Nanobody recognition of an archaeal 4Fe-4S Mo/W bis-MGD-type domain-containing protein

The target sequence, which may be one domain of the protein, is: MKREKREITCIICPIGCRARVTMENGEITEIDNIECQRGEEHTRKEIEAPMRDFFTTVRVRGAGIPVLPARATQPIPKGRLMECALELAKIVLDTPIKAGDAIIKNILDLGVDIIATRSLDHIGGELKANNQK

The starting binder, a nanobody of 120 residues, is: EVQLVESGGGLVQPGGSLTLSCAASGFSISGDVNAWYRQAPGKKRELVAGVTILGKELYMDSVKGRFTISRDNAKNSVYLQMNSLRAEDTAVYYCAAFEPGGRYDYKEYWGQGTLVTVSS

Folding the sequences together gives this model.
Amino acid sequence: MKREKREITCIICPIGCRARVTMENGEITEIDNIECQRGEEHTRKEIEAPMRDFFTTVRVRGAGIPVLPARATQPIPKGRLMECALELAKIVLDTPIKAGDAIIKNILDLGVDIIATRSLDHIGGELKANNQK
Amino acid sequence: EVQLVESGGGLVQPGGSLTLSCAASGFSISGDVNAWYRQAPGKKRELVAGVTILGKELYMDSVKGRFTISRDNAKNSVYLQMNSLRAEDTAVYYCAAFEPGGRYDYKEYWGQGTLVTVSS
């Protein structure tokens, strides 16, 4: 039997409760020091299925800068963030790129797209080699 | 011909260490993303560790602090140092190289795998 205790700060309201969670064999058995139902739900979700916003950069060719900022359209499971980062590391995009363009649809079958967060115009062909590094 | 060949797998006791090697031939790894994946029986292949073209190392939480990916451009090889091994690390380990390309058209190369067994 594996018994663990964790503390999670609830950020749902200004009170900022510090939940104390007891777990046995990976299951939540007790949540203390939480004043509301929303705080209890937040605490369970954070332990059982942590989700994170995902922001990264993707390499580009033919722009005045070598990388493009990108984000996931929805939060991604915390345990999948590094896999997503590696998938995007394999890609080099050609300009032009418009903000909102899908870079990868349904990344890793998560139901989440990765989209460009800014536009980058193409810079004339003579500068491509000097600007792609 | 393009090849990745893994070596260094074997039987090891819990808490032990192994170093996996992956030798590339027919292409240079210096312009690639390199990664190690593993597949335990009955499970999907999963990422273990990767290193980007710019040298950023990526580790799954299950191995962070215990495994180290590295590469040696002079030997055209990628390594995975595995320390503090646990039974759940038992799997066939695959070396992969990814030549960056456009969306969905990057090239990928895979080794045939090397078995790591962690058992008492």

The site comprises a helical stretch of the target from K78 to K90, the following loop from I91 to D94, and nearby strand residues including R59, I103 and I104. At the start, binder V33, T52 and L58 lie against the helix, along with framework residues L47 and M60, while binder I53 meets target R59. CDR3 covers target K90, the loop and the region around I104.

Each chain is numbered sequentially, without an antibody numbering scheme. All structures and binding outcomes here are computed, not measured in a laboratory. Each design is made from the running best and compared with it.

G102L+R103I makes predicted binding weaker, so the start remains the running best. Binder L102, like the glycine before it, only grazes the target. At binder position 103, isoleucine gives up arginine's hydrogen bond to the target A102 backbone and its packing on target I103, settling against target I91 and I104. New hydrophobic contact apparently does not repay the cost of the pair.

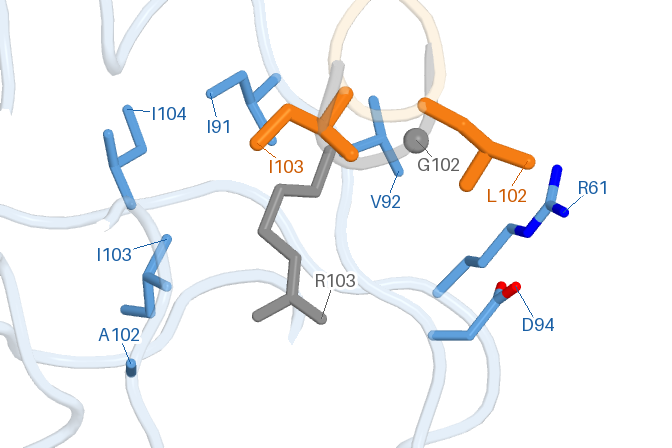
Binder G102L+R103I near target I91, V92, A102 and I104, with old side chains gray, new ones orange and target residues blue. In every panel, a dashed line is a polar contact in that particular model; the text follows the consensus of the predictions, so the two can differ.

The G101L+Y104R change seems to help in the prediction and becomes the running best. Binder G101 forms backbone hydrogen bonds with target K90 and V92, whereas L101 only brushes target R61 and V92. Binder Y104 packs against target I104 and bonds to the K105 backbone, whereas R104 lightly touches target A102 and I103. These sparser contacts do not explain the gain.

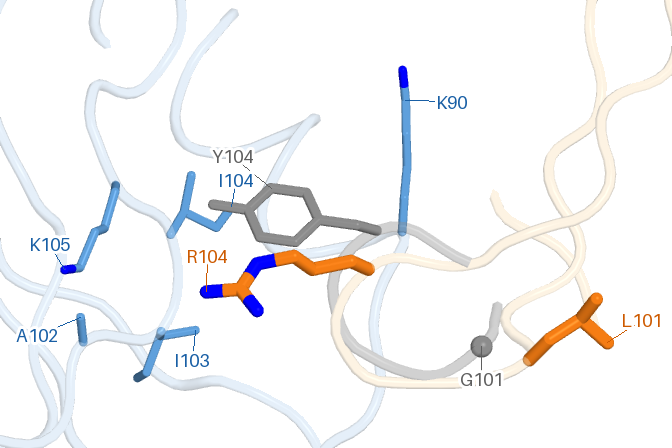
Binder G101L+Y104R beside target K90 and A102 through K105.

With I53D+R104I, the design is predicted to fall far below the running best. Binder I53 had rested against target R59, and R104 had skimmed target A102 and I103, but the variant cannot be placed reliably. Aspartate might seem a natural partner for arginine, yet removing nonpolar packing and stripping water from a charge can be costly. Either replacement could be responsible.

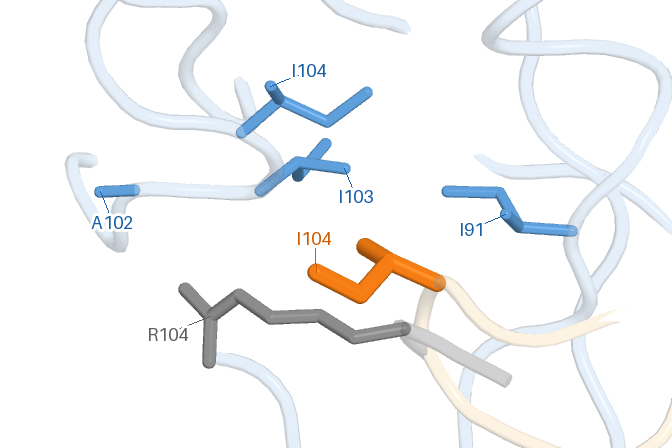
Binder R104I with target I91, A102, I103 and I104.

In the computed comparison, R103G strengthens binding, and it is carried forward. In the preceding running best, binder R103 makes a backbone hydrogen bond with target V92, packs against L93 and bonds to the A102 backbone. Glycine keeps only the V92 bond, while binder R104 gains a hydrogen bond to the target I103 backbone. Glycine's conformational freedom may let CDR3 fit the target's main chain more comfortably.

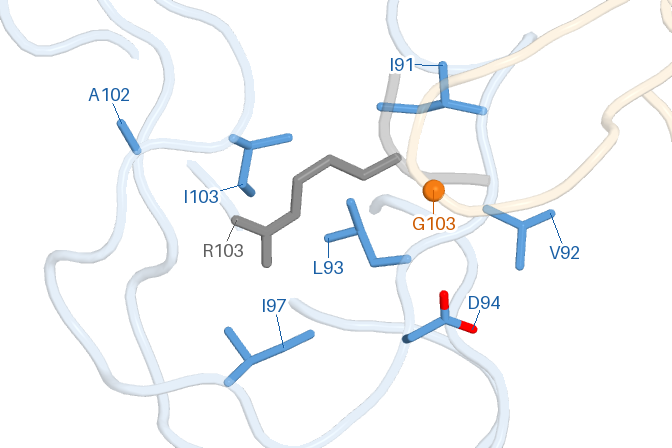
Binder R103G beside target V92, L93, A102 and I103.

Predicted affinity for S28Q+G31T shows no real departure from the running best, which stays. Binder position 28 loses a backbone hydrogen bond to target K133, and position 31 has no lasting contact before or after. K133 ends the target chain, where mobility may make a bond worth little.

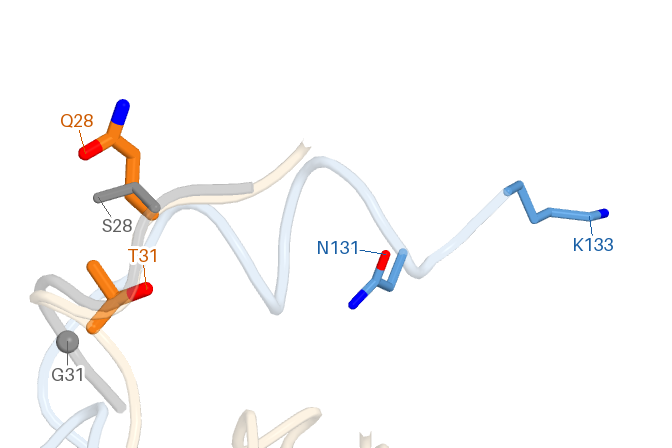
Binder S28Q+G31T with target N131 and K133.

T52R+F98Q makes modelled binding far weaker and is set aside. In the running best, binder T52 sits against target A89 and binder F98 against target K90. The variant has no dependable placement, but arginine may be too large for the space beside the helix, and glutamine offers lysine's hydrocarbon stem less nonpolar surface.

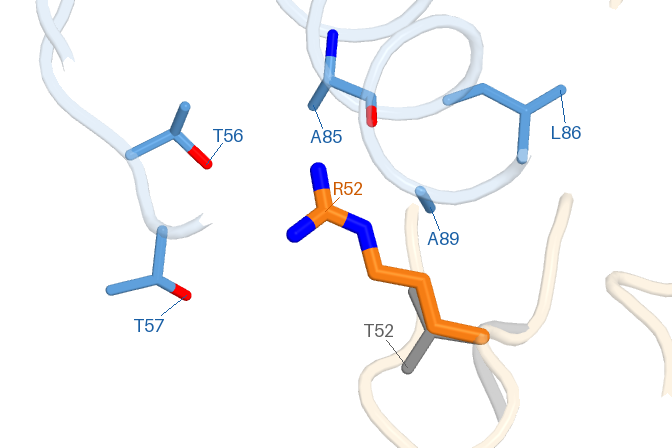
Binder T52R, laid onto the earlier design's pose, near target A85, L86 and A89.

The G31S+E99Y change seems to do little to predicted binding and is not kept. Binder position 31 again finds no steady partner, and tyrosine at 99 loses the packing of glutamate against target K133. This is further reason to think the target's terminus contributes little.

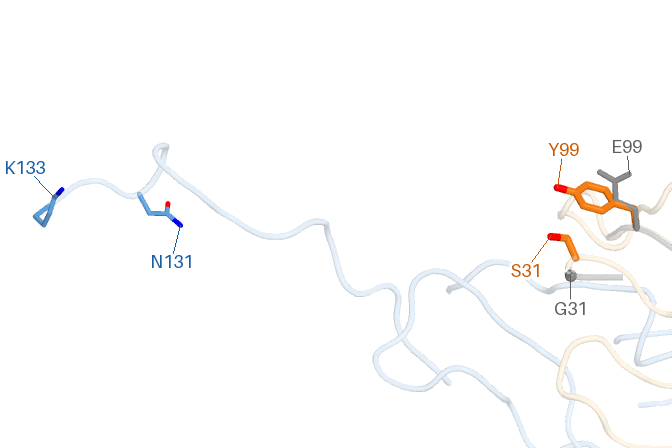
Binder G31S+E99Y with target N131 and K133.

With F98L+D105M, the design is predicted to underperform the running best by a wide margin. Both original residues meet target K90, F98 closely and D105 marginally, and the variant's contacts cannot be assigned with confidence. Since leucine is also hydrophobic, the shape or aromatic face of F98 may matter, although D105M could share the blame.

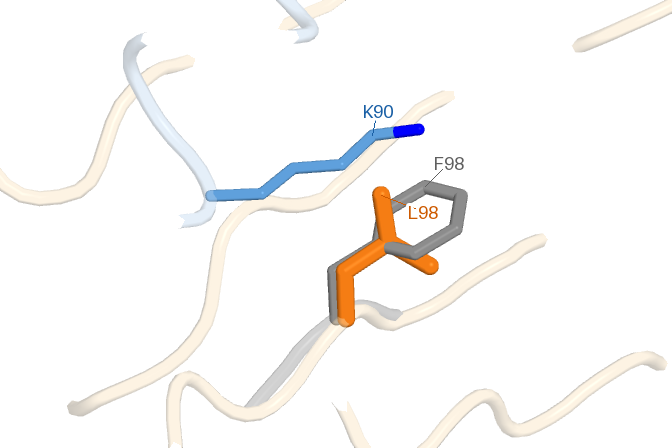
Binder F98L, laid onto the earlier design's pose, beside target K90.

In the calculations, A35D+I53L weakens binding greatly and is dropped. Binder A35 had just reached target L86, and binder I53 had lain against target R59. No trustworthy arrangement emerges for the variant. A carboxylate beside leucine is plausibly unfavorable, and altered branching at position 53 may also spoil the fit.

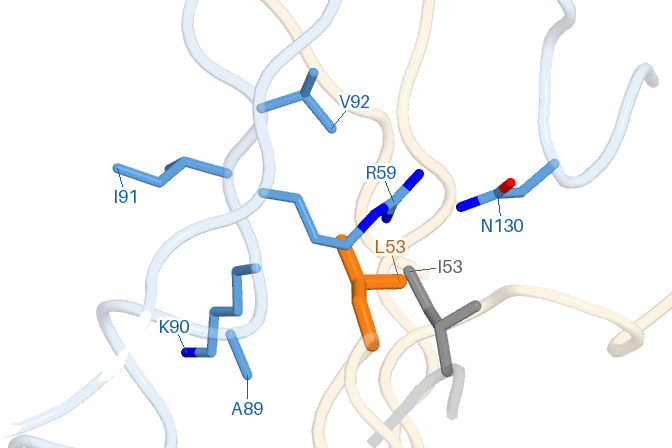
Binder I53L, laid onto the earlier design's pose, with target R59 and A89 through V92.

Expected affinity for E99D+G103A declines steeply from the running best. Binder E99 had packed against target K133 and binder G103 had bonded to the target V92 backbone, but the new binding geometry is uncertain. Because position 99 tolerated tyrosine, suspicion falls on G103A: even a methyl group may obstruct a conformation open to glycine. An effect of aspartate is not excluded.

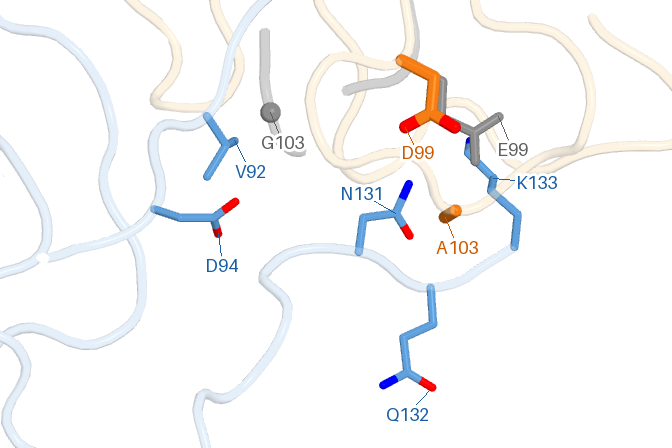
Binder E99D+G103A, laid onto the earlier design's pose, with target V92, D94 and K133.

T52S+Y106D makes predicted binding much weaker and is not retained. The original residues rest against target A89 (binder T52) and target K90 and I91 (binder Y106), while the variant finds no convincing position. Both replacements remove packing surface, a methyl group and an aromatic ring, and any attraction between aspartate and lysine appears insufficient to compensate.

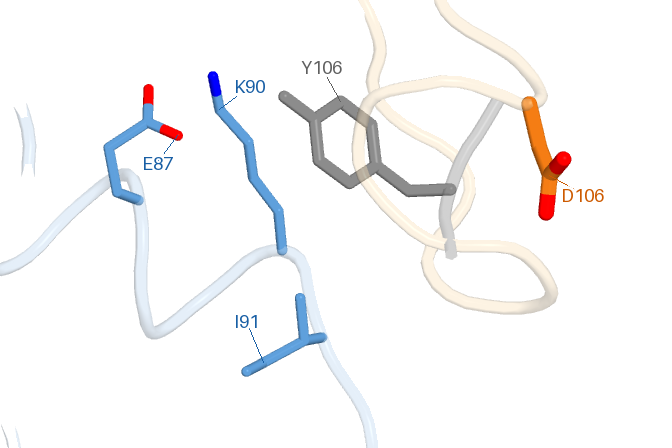
Binder Y106D, laid onto the earlier design's pose, near target E87, K90 and I91.

The D32S+R104L change seems to help modelled binding and becomes the running best. Serine at binder position 32 gives up a salt bridge with target K133. At position 104, leucine exchanges arginine's packing on target L93 and hydrogen bond to the target I103 backbone for packing against target I91. This aliphatic pairing is a plausible source of the gain, though neither replacement is tested alone. The earlier isoleucine at 104 came with I53D, so it offers no clean comparison.

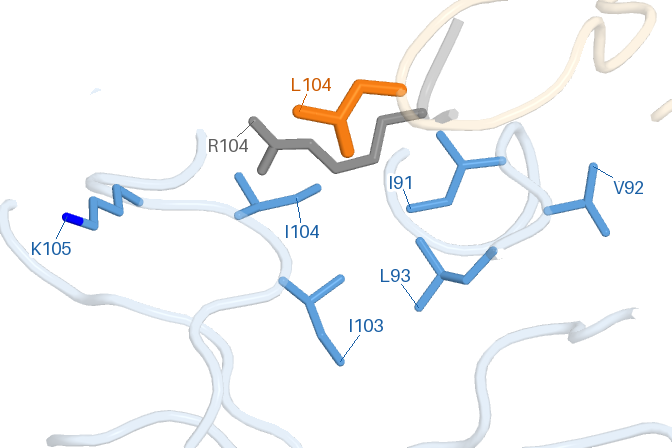
Binder R104L among target I91, L93, I103 and I104.

With Y59F, the design roughly matches the running best in the prediction, and tyrosine stays. Either ring only grazes target M82, so the hydroxyl appears dispensable. Elsewhere, binder L47 gains packing against target M82 and binder M60 loses it against target E83, with no evident net effect.

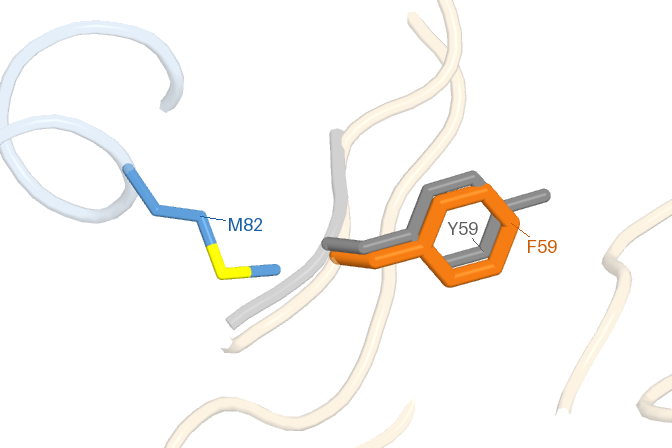
Binder Y59F beside target M82.

In the computed comparison, L54W+Y59W weakens binding sharply and is discarded. Binder W54 keeps leucine's contact with target R59 and also reaches P66 and V67, while binder position 59 still only skims target M82. However, binder V33, I53 and M60 lose their packing against target L86, R59 and E83, respectively. The larger rings may gain peripheral contact by unseating the center.

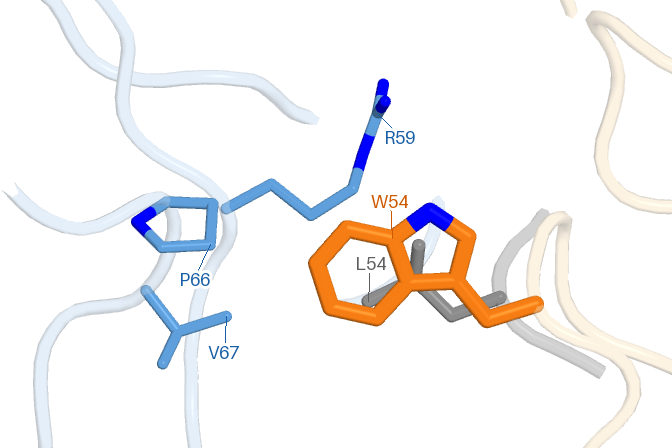
Binder L54W with target R59, P66 and V67.

Predicted affinity for A35M+F98D falls far below that of the running best. Binder M35 packs against target L86, which alanine had hardly reached, and binder D98 stays against target K90 and adds a salt bridge. Binder V33 and Y106 also gain interactions with K90, but among the losses are binder L58 against target A85 and binder P100 against target V92. Crowding at 35, or the cost of burying a charge in place of a ring, may outweigh the additions.

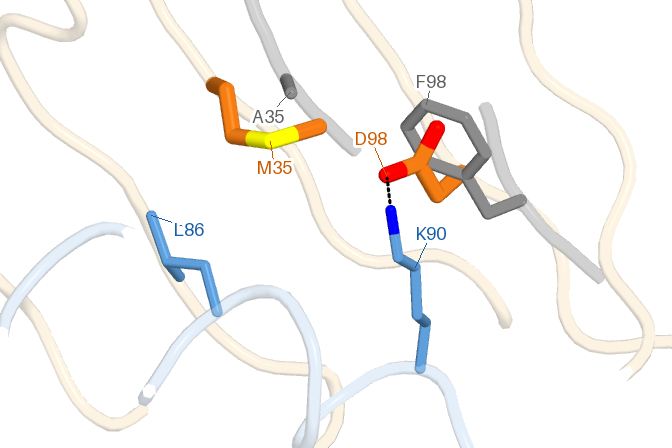
Binder A35M+F98D beside target L86 and K90.

A35T+Y106F makes computed binding far weaker, leaving the running best unchanged. Binder T35 presses more closely on target L86 than alanine does, and binder F106 retains the packing against target K90. The shifts at binder L47 and M60 repeat those tolerated with Y59F, so the contacts do not explain the decline. Limited room at 35 or a role for the tyrosine hydroxyl are both possible.

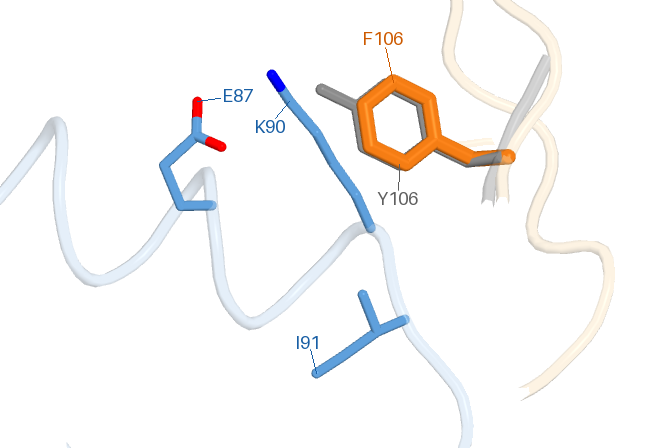
Binder Y106F near target E87, K90 and I91.

The best design overall carries D32S+G101L+R103G+Y104L relative to the start. It is predicted to bind far better than the start, with a confidently modelled interface, and its sequence is: EVQLVESGGGLVQPGGSLTLSCAASGFSISGSVNAWYRQAPGKKRELVAGVTILGKELYMDSVKGRFTISRDNAKNSVYLQMNSLRAEDTAVYYCAAFEPLGGLDYKEYWGQGTLVTVSS

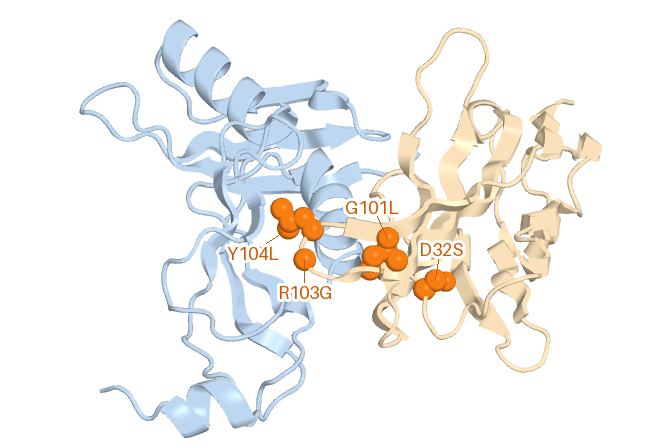
The whole final complex, with the target pale blue, the binder pale orange and side chains that differ from the start as orange spheres.

The predictions favor a closely fitted, largely nonpolar surface over target M82, A85, L86 and A89, supplied by binder V33, L47, T52, L58 and M60. Around it, binder I53 and L54 lie against target R59, and binder D61 forms a salt bridge with target K78. In CDR3, they favor aromatic F98 and Y106 against target K90, P100 along target K90 to V92, a glycine at 103 bonding to the target V92 backbone, and leucine at 104 against target I91. Only the glycine's benefit is isolated by a single replacement; the other preferences are inferred from paired replacements or modelled contacts.

The same predictions argue against enlarging binder A35, introducing tryptophans together at 54 and 59, altering T52 or I53, or trading the rings beside target K90 for acidic side chains. Contacts with target K133 appear expendable. At this site, they favor preserving packing and backbone fit over adding bulk or complementary charge.